Substitutions in a minibinder against a Thermoanaerobaculum zinc-finger protein

The target was the transcription factor zinc-finger domain-containing protein from Thermoanaerobaculum.

Target sequence: MHCPACRSELVVVEREGVELDWCPFCRGLWFDSGELEAVEATLGVSFPPLAGERSAGRRPCPRCDKPMDVVSVPGSPALSVDACSQGHGWWFDAGELATLAERDGGTSGDVISFLGEKLRRKS

Starting binder sequence: SDVTVRNPEAFRKNLGVFREFGRDLAEVLAEEDPGVSEEDVQEFFDEALEEGEDNPEAFFEELFDLLDEVSPEDRRDAFFALMLLLTYMGRQ

Structure prediction before any mutation:
């Protein structure tokens, strides 16, 4: 699988039927279509219905190589993400998922605090 | 283990990126929590990456061991926590 943005090989990690697809060069993330609801639950976000807010993009889907759509996600800040035109999944550029999570009172700060507690020095 | 790295050469070619991620995360954690030693976090990542050079699954297994405690009832949540960490650090 190759990064839609820079064409570098993605790091692909699988565990218990969940797959992480991450570009180590541009630091973007790919999500398969079946994983979006789980991401919404974890991040406390909801992606809007995509009808009427898509435009043609140029970045190839890592699953099928067809050009993806650019989807405008309204909000403050507004974001643009890529969606496979064949419904295979979503591409988020570096930091876009964290930005979405933080708009809704997000969970990325909670994960940082949790990890800090696990890595605290134990004397 | 239940972790598979399907593209291990992509991981190995980018060890420097993962090392930089570990250093950046160590800095953020130490700034957010004075009880966290930046040097201890850096050492954790350096040791995990040293093992990961020959066994990329081992690197992610160590990360998941920490993150599984986010939600012990649903191990998928550790994956999503890792995704949040990766994207949070990518904003810099």
């Amino acid at each position: 699988m190759h990064c839609p943005a820079c064409r570098s090989e993605l790091v692909v990690v699988e565990r218990e039927g969940v797959e992480l697809d991450w570009c180590p060069f541009c630091r973007g993330l790919w999500f398969d279509s079946g994983e979006l609801e789980a991401v919404e639950a974890t991040l406390g976000v909801s992606f809007p219905p995509l009808a009427g807010e898509r435009s043609a993009g140029r970045r190839p889907c890592p699953r099928c190589d067809k050009p993806m759509d650019v989807v405008s996600v309204p909000g403050s800040p507004a974001l643009s993400v890529d969606a496979c035109s064949q419904g295979h999944g979503w591409w988020f550029d570096a930091g876009e998922l964290a930005t979405l999570a933080e708009r809704d009172g997000g969970t990325s700060g909670d994960v940082i605090s949790f990890l800090g507690e696990k890595l605290r020095r134990k004397s | 283990s239940d972790v598979t790295v399907r593209n291990p050469e992509a991981f190995r070619k980018n060890l420097g990126v993962f090392r930089e991620f570990g250093r950046d995360l160590a800095e953020v954690l130490a700034e957010e929590d004075p009880g966290v030693s930046e040097e201890d976090v850096q050492e954790f990542f350096d040791e995990a990456l040293e093992e990961g050079e020959d066994n990329p699954e081992a690197f992610f297994e160590e990360l998941f061991d920490l993150l599984d405690e986010v939600s012990p009832e649903d191990r998928r949540d550790a994956f999503f926590a890792l995704m949040l960490l990766l994207t949070y650090m990518g904003r810099q």

All structures and binding outcomes described here were predicted by computation, not measured.

1. D33N/L66F/L84I ranked lower than the starting design, which remained the baseline. Neutralizing the binder's loop residue D33 removed a salt bridge to target R120. In helix 3, L66 had rested against target L115 and L119, but the bulkier phenylalanine found no lasting partner. In helix 4, isoleucine at 84 traded target L43 for A98.

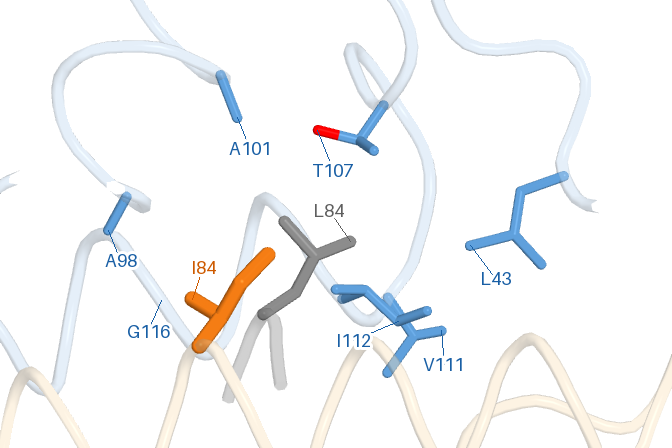
L84I is shown near target L43, A98 and V111, with the old side chain gray, the new one orange and target residues blue. Dashes in these pictures mark polar contacts in a single prediction; the text follows the consensus of the predictions, so the two can differ.

2. F11M/D33E/D68Y was strongly disfavored by the calculation. Binder position 11 only grazed the target with either side chain. E33 hydrogen-bonded to target S113 instead of pairing with R120, and Y68 lay against target R15 without the charge that had made D68 a salt-bridge partner. The binder also moved, and its E20 lost a salt bridge to target R27.

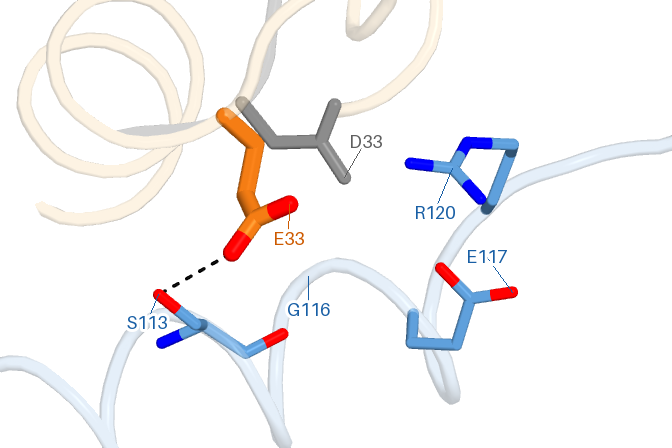
D33E is shown with target S113, G116, E117 and R120.

3. With L66F/R75P, computed binding went down. F66 again failed to replace the leucine's contacts. Binder R75 in helix 4 had formed a salt bridge with target E16, despite lying near the like-charged R15. Proline, which has neither charge nor reach, kept no contact, and the binder settled in a different position.

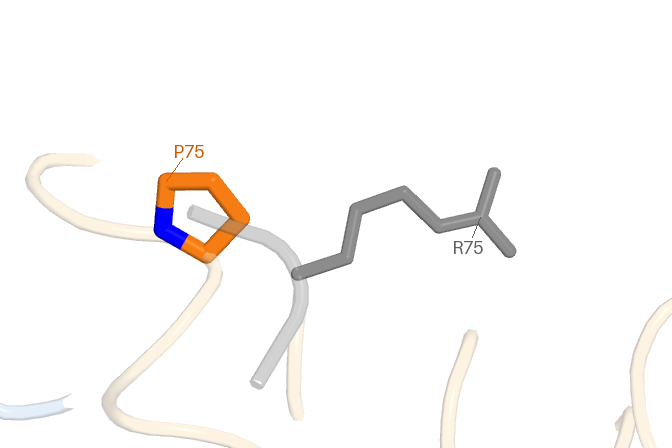
R75P is shown with the old binder overlaid on the new pose and no target residue close enough to draw.

4. L66F/L67I scored below the baseline. This time F66 reached target L119, though not L115, while binder position 67 lost its faint contact with target F114 and L115. Binder V36 and V41 also came away from target G116 and L119, suggesting a poorer fit along that helix.

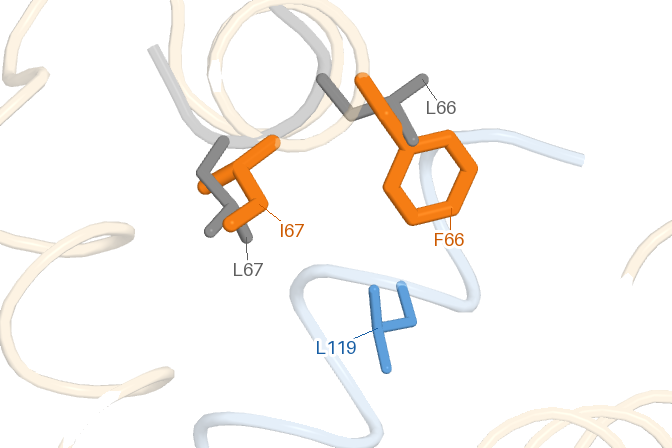
L66F and L67I are shown with target L119, the old binder overlaid on the new pose.

5. For D68Q/F79D/Y88W, computed binding fell sharply. Binder F79 in helix 4 had covered a stretch of target strands including V13, V18 and L20, whereas aspartate only brushed V18. A charge is probably costly on such a nonpolar patch. Q68 also gave up the salt bridge to target R15, W88 left target S108 and I112, and the binder shifted.

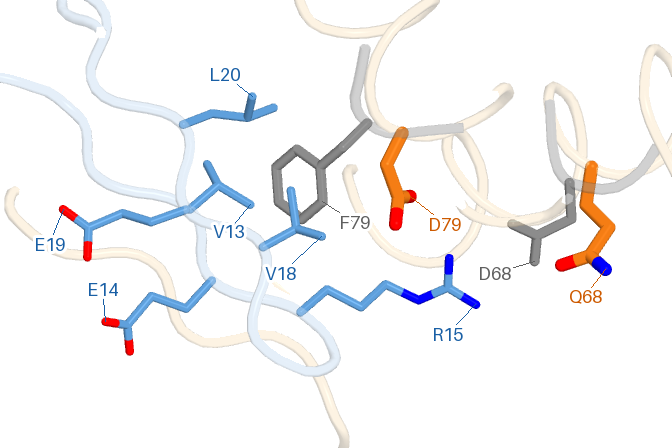
F79D and D68Q are shown with target V13, R15, V18 and L20.

6. R6D/L86F/T87Y ranked far lower than the baseline. Binder R6 had made a backbone hydrogen bond with target V12 and a salt bridge with E19, and the charge-reversed D6 kept neither. F86 retained target L20 and W22, but Y87 lost the threonine's hydrogen bonds to the target backbone at G95 and A98. The binder was displaced as well.

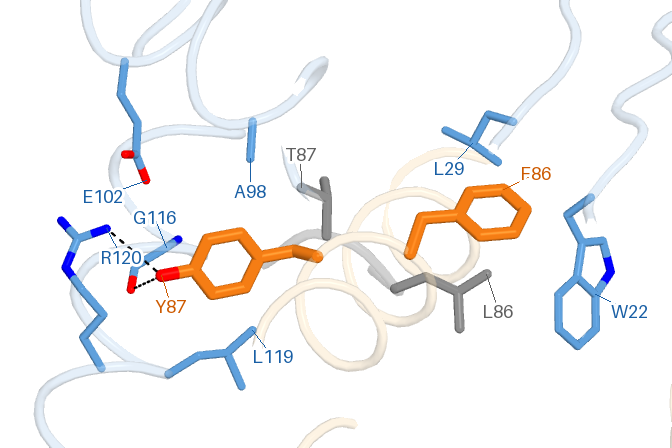
T87Y and L86F are shown with target W22, L29, A98 and E102, the old binder overlaid on the new pose.

7. L29A/L84R/R91Q was computed to be highly unfavorable. Shortening L29 in binder helix 1 removed most of its hydrophobic contact with target I112 and L115. R84 hydrogen-bonded to target S108 but left L43, and the uncharged Q91 lost the salt bridge to target E102. The binding arrangement changed along with these contacts.

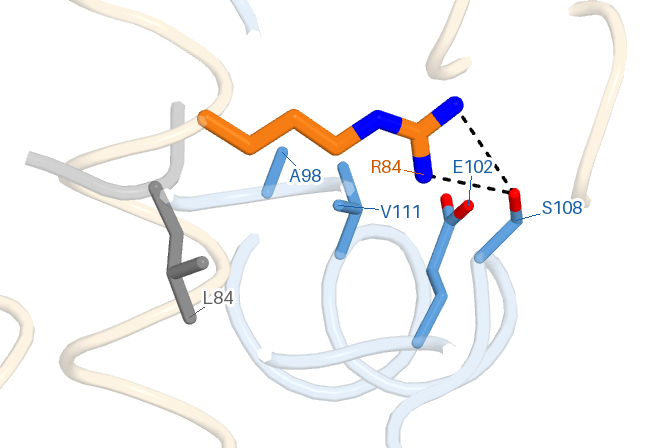
L84R is shown with target A98, E102, S108 and V111, the old binder overlaid on the new pose.

8. The calculation disfavored D33N/L66F. N33 still touched target R120, though without a salt bridge, and F66 had no stable contact. Binder L29 slid from target I112 and L115 to L119. This pair ranked like the first variant, so L84I was not needed for a decline.

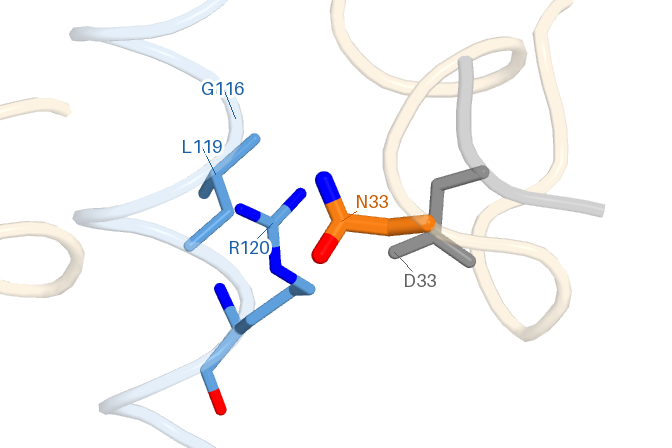
D33N is shown with target G116, L119 and R120, the old binder overlaid on the new pose.

9. L66F/S71G lowered computed binding. Binder loop position 71 had no persistent target contact before or after, while F66 again lost target L115 and L119, and the binder moved. Although L66F was never tested alone, every variant carrying it had ranked lower, suggesting that the ring fitted this helical surface less well than leucine.

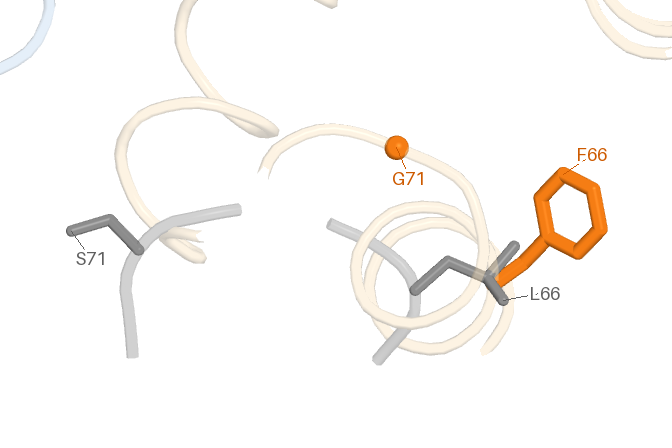
L66F and S71G are shown with the old binder overlaid on the new pose and no target residue within drawing range.

10. D33N/A81Y scored about level with the baseline and was not carried forward. N33 exchanged the salt bridge to target R120 for a hydrogen bond to the backbone of I112. In binder helix 4, Y81 kept the alanine's contact with target V111 and extended to L43. Gains and losses may have cancelled, or both substitutions may have mattered little.

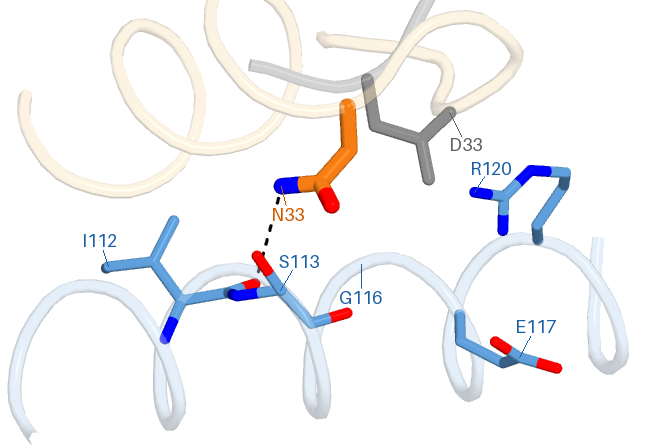
D33N is shown with target I112, G116 and R120.

11. F80L/L85I ranked below the baseline. Binder F80 had nestled among target V18, A38, V39 and T42, but leucine left that site for A101. I85 lost the leucine's contacts with target V111, I112 and L115. Both new side chains were hydrophobic, so size and shape probably mattered here as well as polarity.

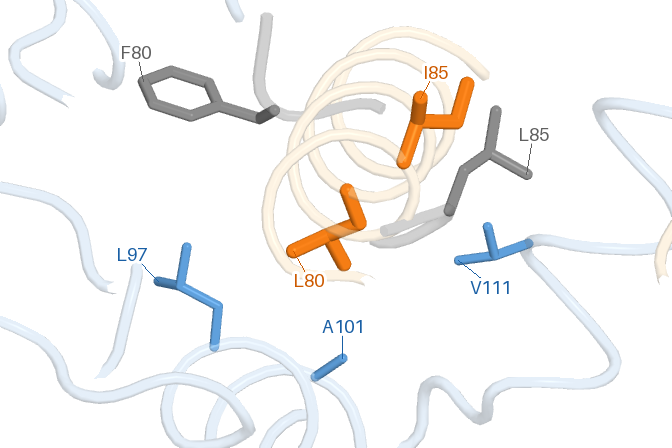
F80L and L85I are shown with target L97, A101 and V111.

12. Computed binding went down with L29V/R76K. K76 preserved the arginine's contact with target V18, whereas the shorter V29 held target I112 but no longer reached L115. That lost reach was the likeliest explanation, in line with the earlier alanine variant.

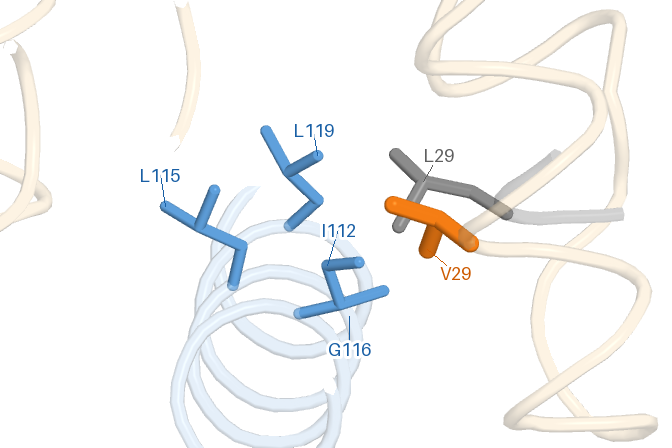
L29V is shown with target I112, L115, G116 and L119.

13. L29P/D68E scored far below the baseline. E68 kept the salt bridge to target R15, but P29 lost both target I112 and L115. Proline cannot donate a backbone hydrogen bond and may have distorted binder helix 1. The binder repositioned, and its D33 separated from target R120.

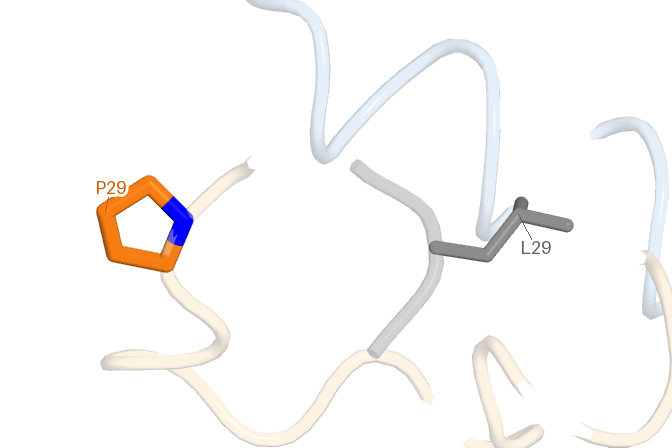
L29P is shown with the old binder overlaid on the new pose and no target residue near enough to appear.

14. The calculation strongly disfavored V3Y/E69I. Near the binder's N terminus, Y3 stayed against target R15 and added a hydrogen bond to it. In helix 3, however, I69 lost the glutamate's contact with target F114 and its salt bridge to K118. Nearby, binder F64 and L66 lost target R15 and L115, respectively, so the disturbance seemed to extend along the helix.

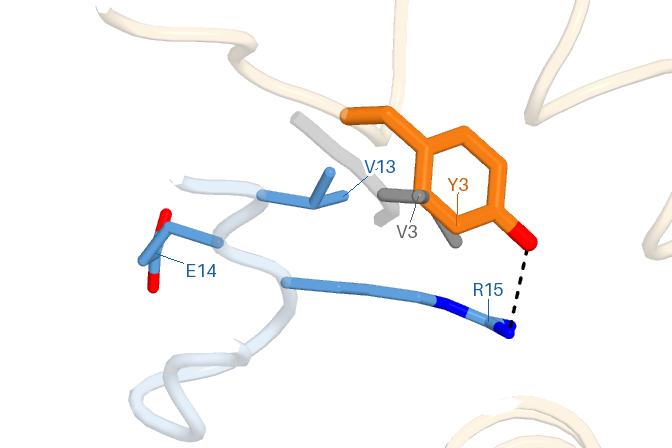
V3Y is shown with target V13, E14 and R15.

15. D68E/L84I was computed to be very unfavorable. The longer E68 still paired with target R15 but approached the like-charged E16, and I84 again swapped target L43 for A98. These modest changes did not fully explain so large a drop. Still, every variant that replaced binder D68 had ranked far lower, always alongside other substitutions.

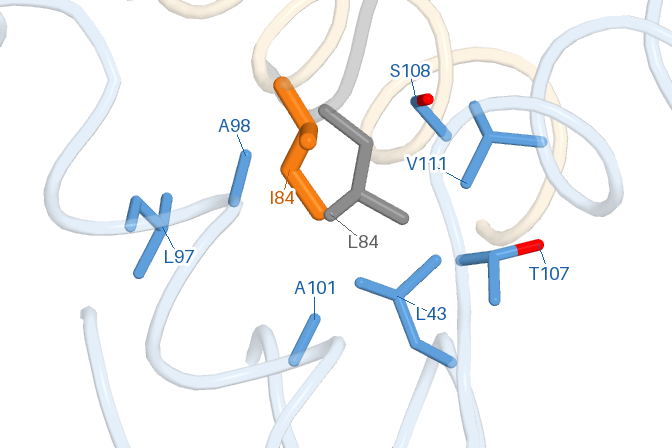
L84I is shown with target L43, L97, A98 and V111.

16. F80N/R91L ranked lower than the baseline. N80 hydrogen-bonded to target T42 and the backbone of A38 but lost V18, while L91 gave up the salt bridge to target E102. Binder T87 also lost its hydrogen bond to target G95. The new polar contacts apparently did not make up for the missing ring and charge.

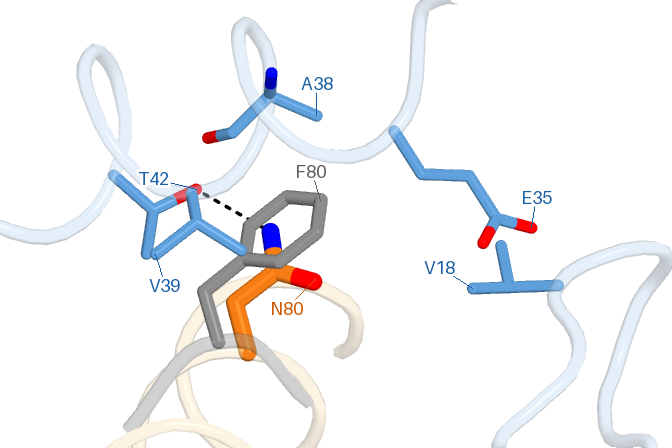
F80N is shown with target V18, A38, V39 and T42.

17. T4V/A81Y/Y88I scored above the starting design and became the new baseline. V4 kept its hydrogen bond to target E14, which ran through the backbone and needed no threonine hydroxyl. Y81 reached beyond target V111 to T42 and L43, while the smaller I88 retained target S108 and released I112. Filling space at 81 may have helped, but A81Y had brought no net gain alongside D33N, and no substitution here was isolated.

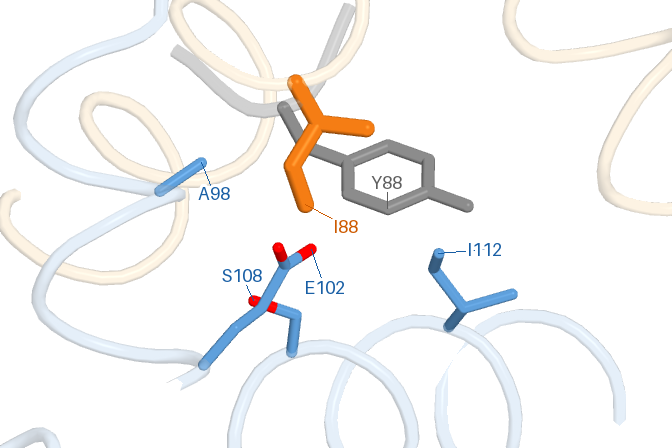
Y88I is shown with target A98, E102, S108 and I112.

18. D77N/F79L raised computed binding above the new baseline and was kept. N77 lost the aspartate's hydrogen bond to target T42 but lay against both T42 and L43, where a neutral side chain may have been easier to accommodate. L79 covered less of the target than phenylalanine yet, unlike the earlier aspartate, held R15, V18 and L20. Neighboring binder F80 gained target L43, suggesting that helix 4 was better seated.

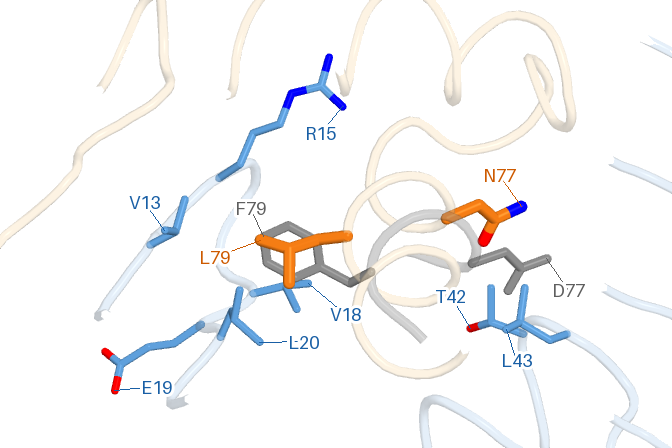
F79L and D77N are shown with target R15, V18, L20, T42 and L43.

The best design overall carried T4V/D77N/F79L/A81Y/Y88I. It ranked far higher than the start and had a confidently predicted interface.

Final binder sequence: SDVVVRNPEAFRKNLGVFREFGRDLAEVLAEEDPGVSEEDVQEFFDEALEEGEDNPEAFFEELFDLLDEVSPEDRRNALFYLMLLLTIMGRQ

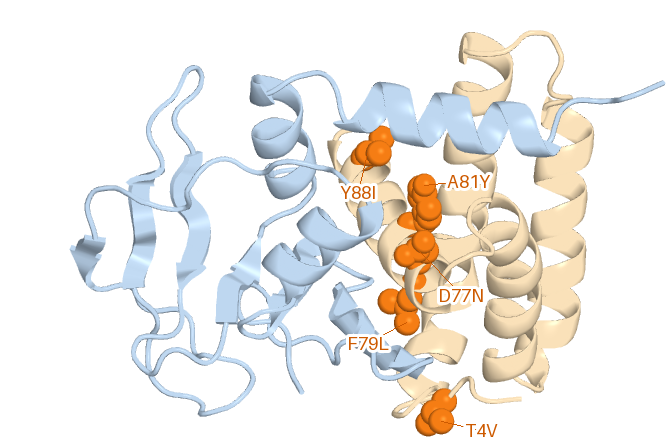
The final complex is shown with the target pale blue, the binder pale orange and the substituted side chains as orange spheres.

For this target, the predictions favored a largely hydrophobic face on binder helix 4. That meant a nonpolar residue at 79 against target V18 and L20, phenylalanine at 80 against A38, V39 and T42, and leucines at 84 and 85 near L43 and V111. The best design combined these with neutral N77, large Y81 and compact I88, although their separate contributions were unresolved. Leucines at binder positions 29 and 66 were preferred along the target helix bearing I112, L115 and L119.

Around this core, the favored designs kept backbone hydrogen bonds from binder positions 4 and 6 to target E14 and V12, and a hydrogen bond from T87 to the backbone of A98. They also matched charges, pairing binder R6, D33, D68, R75 and R91 with target E19, R120, R15, E16 and E102, respectively, though D33 was replaced once without a net penalty.

Judging from variants with combined substitutions, the predictions argued against a ring at 66, a shorter side chain at 29, proline in the contacting helices, charge at 79 or 84, and the replacements tried for D68, E69, F80 and R91. Keeping a residue's charge or hydrophobic character did not guarantee that computed binding would hold.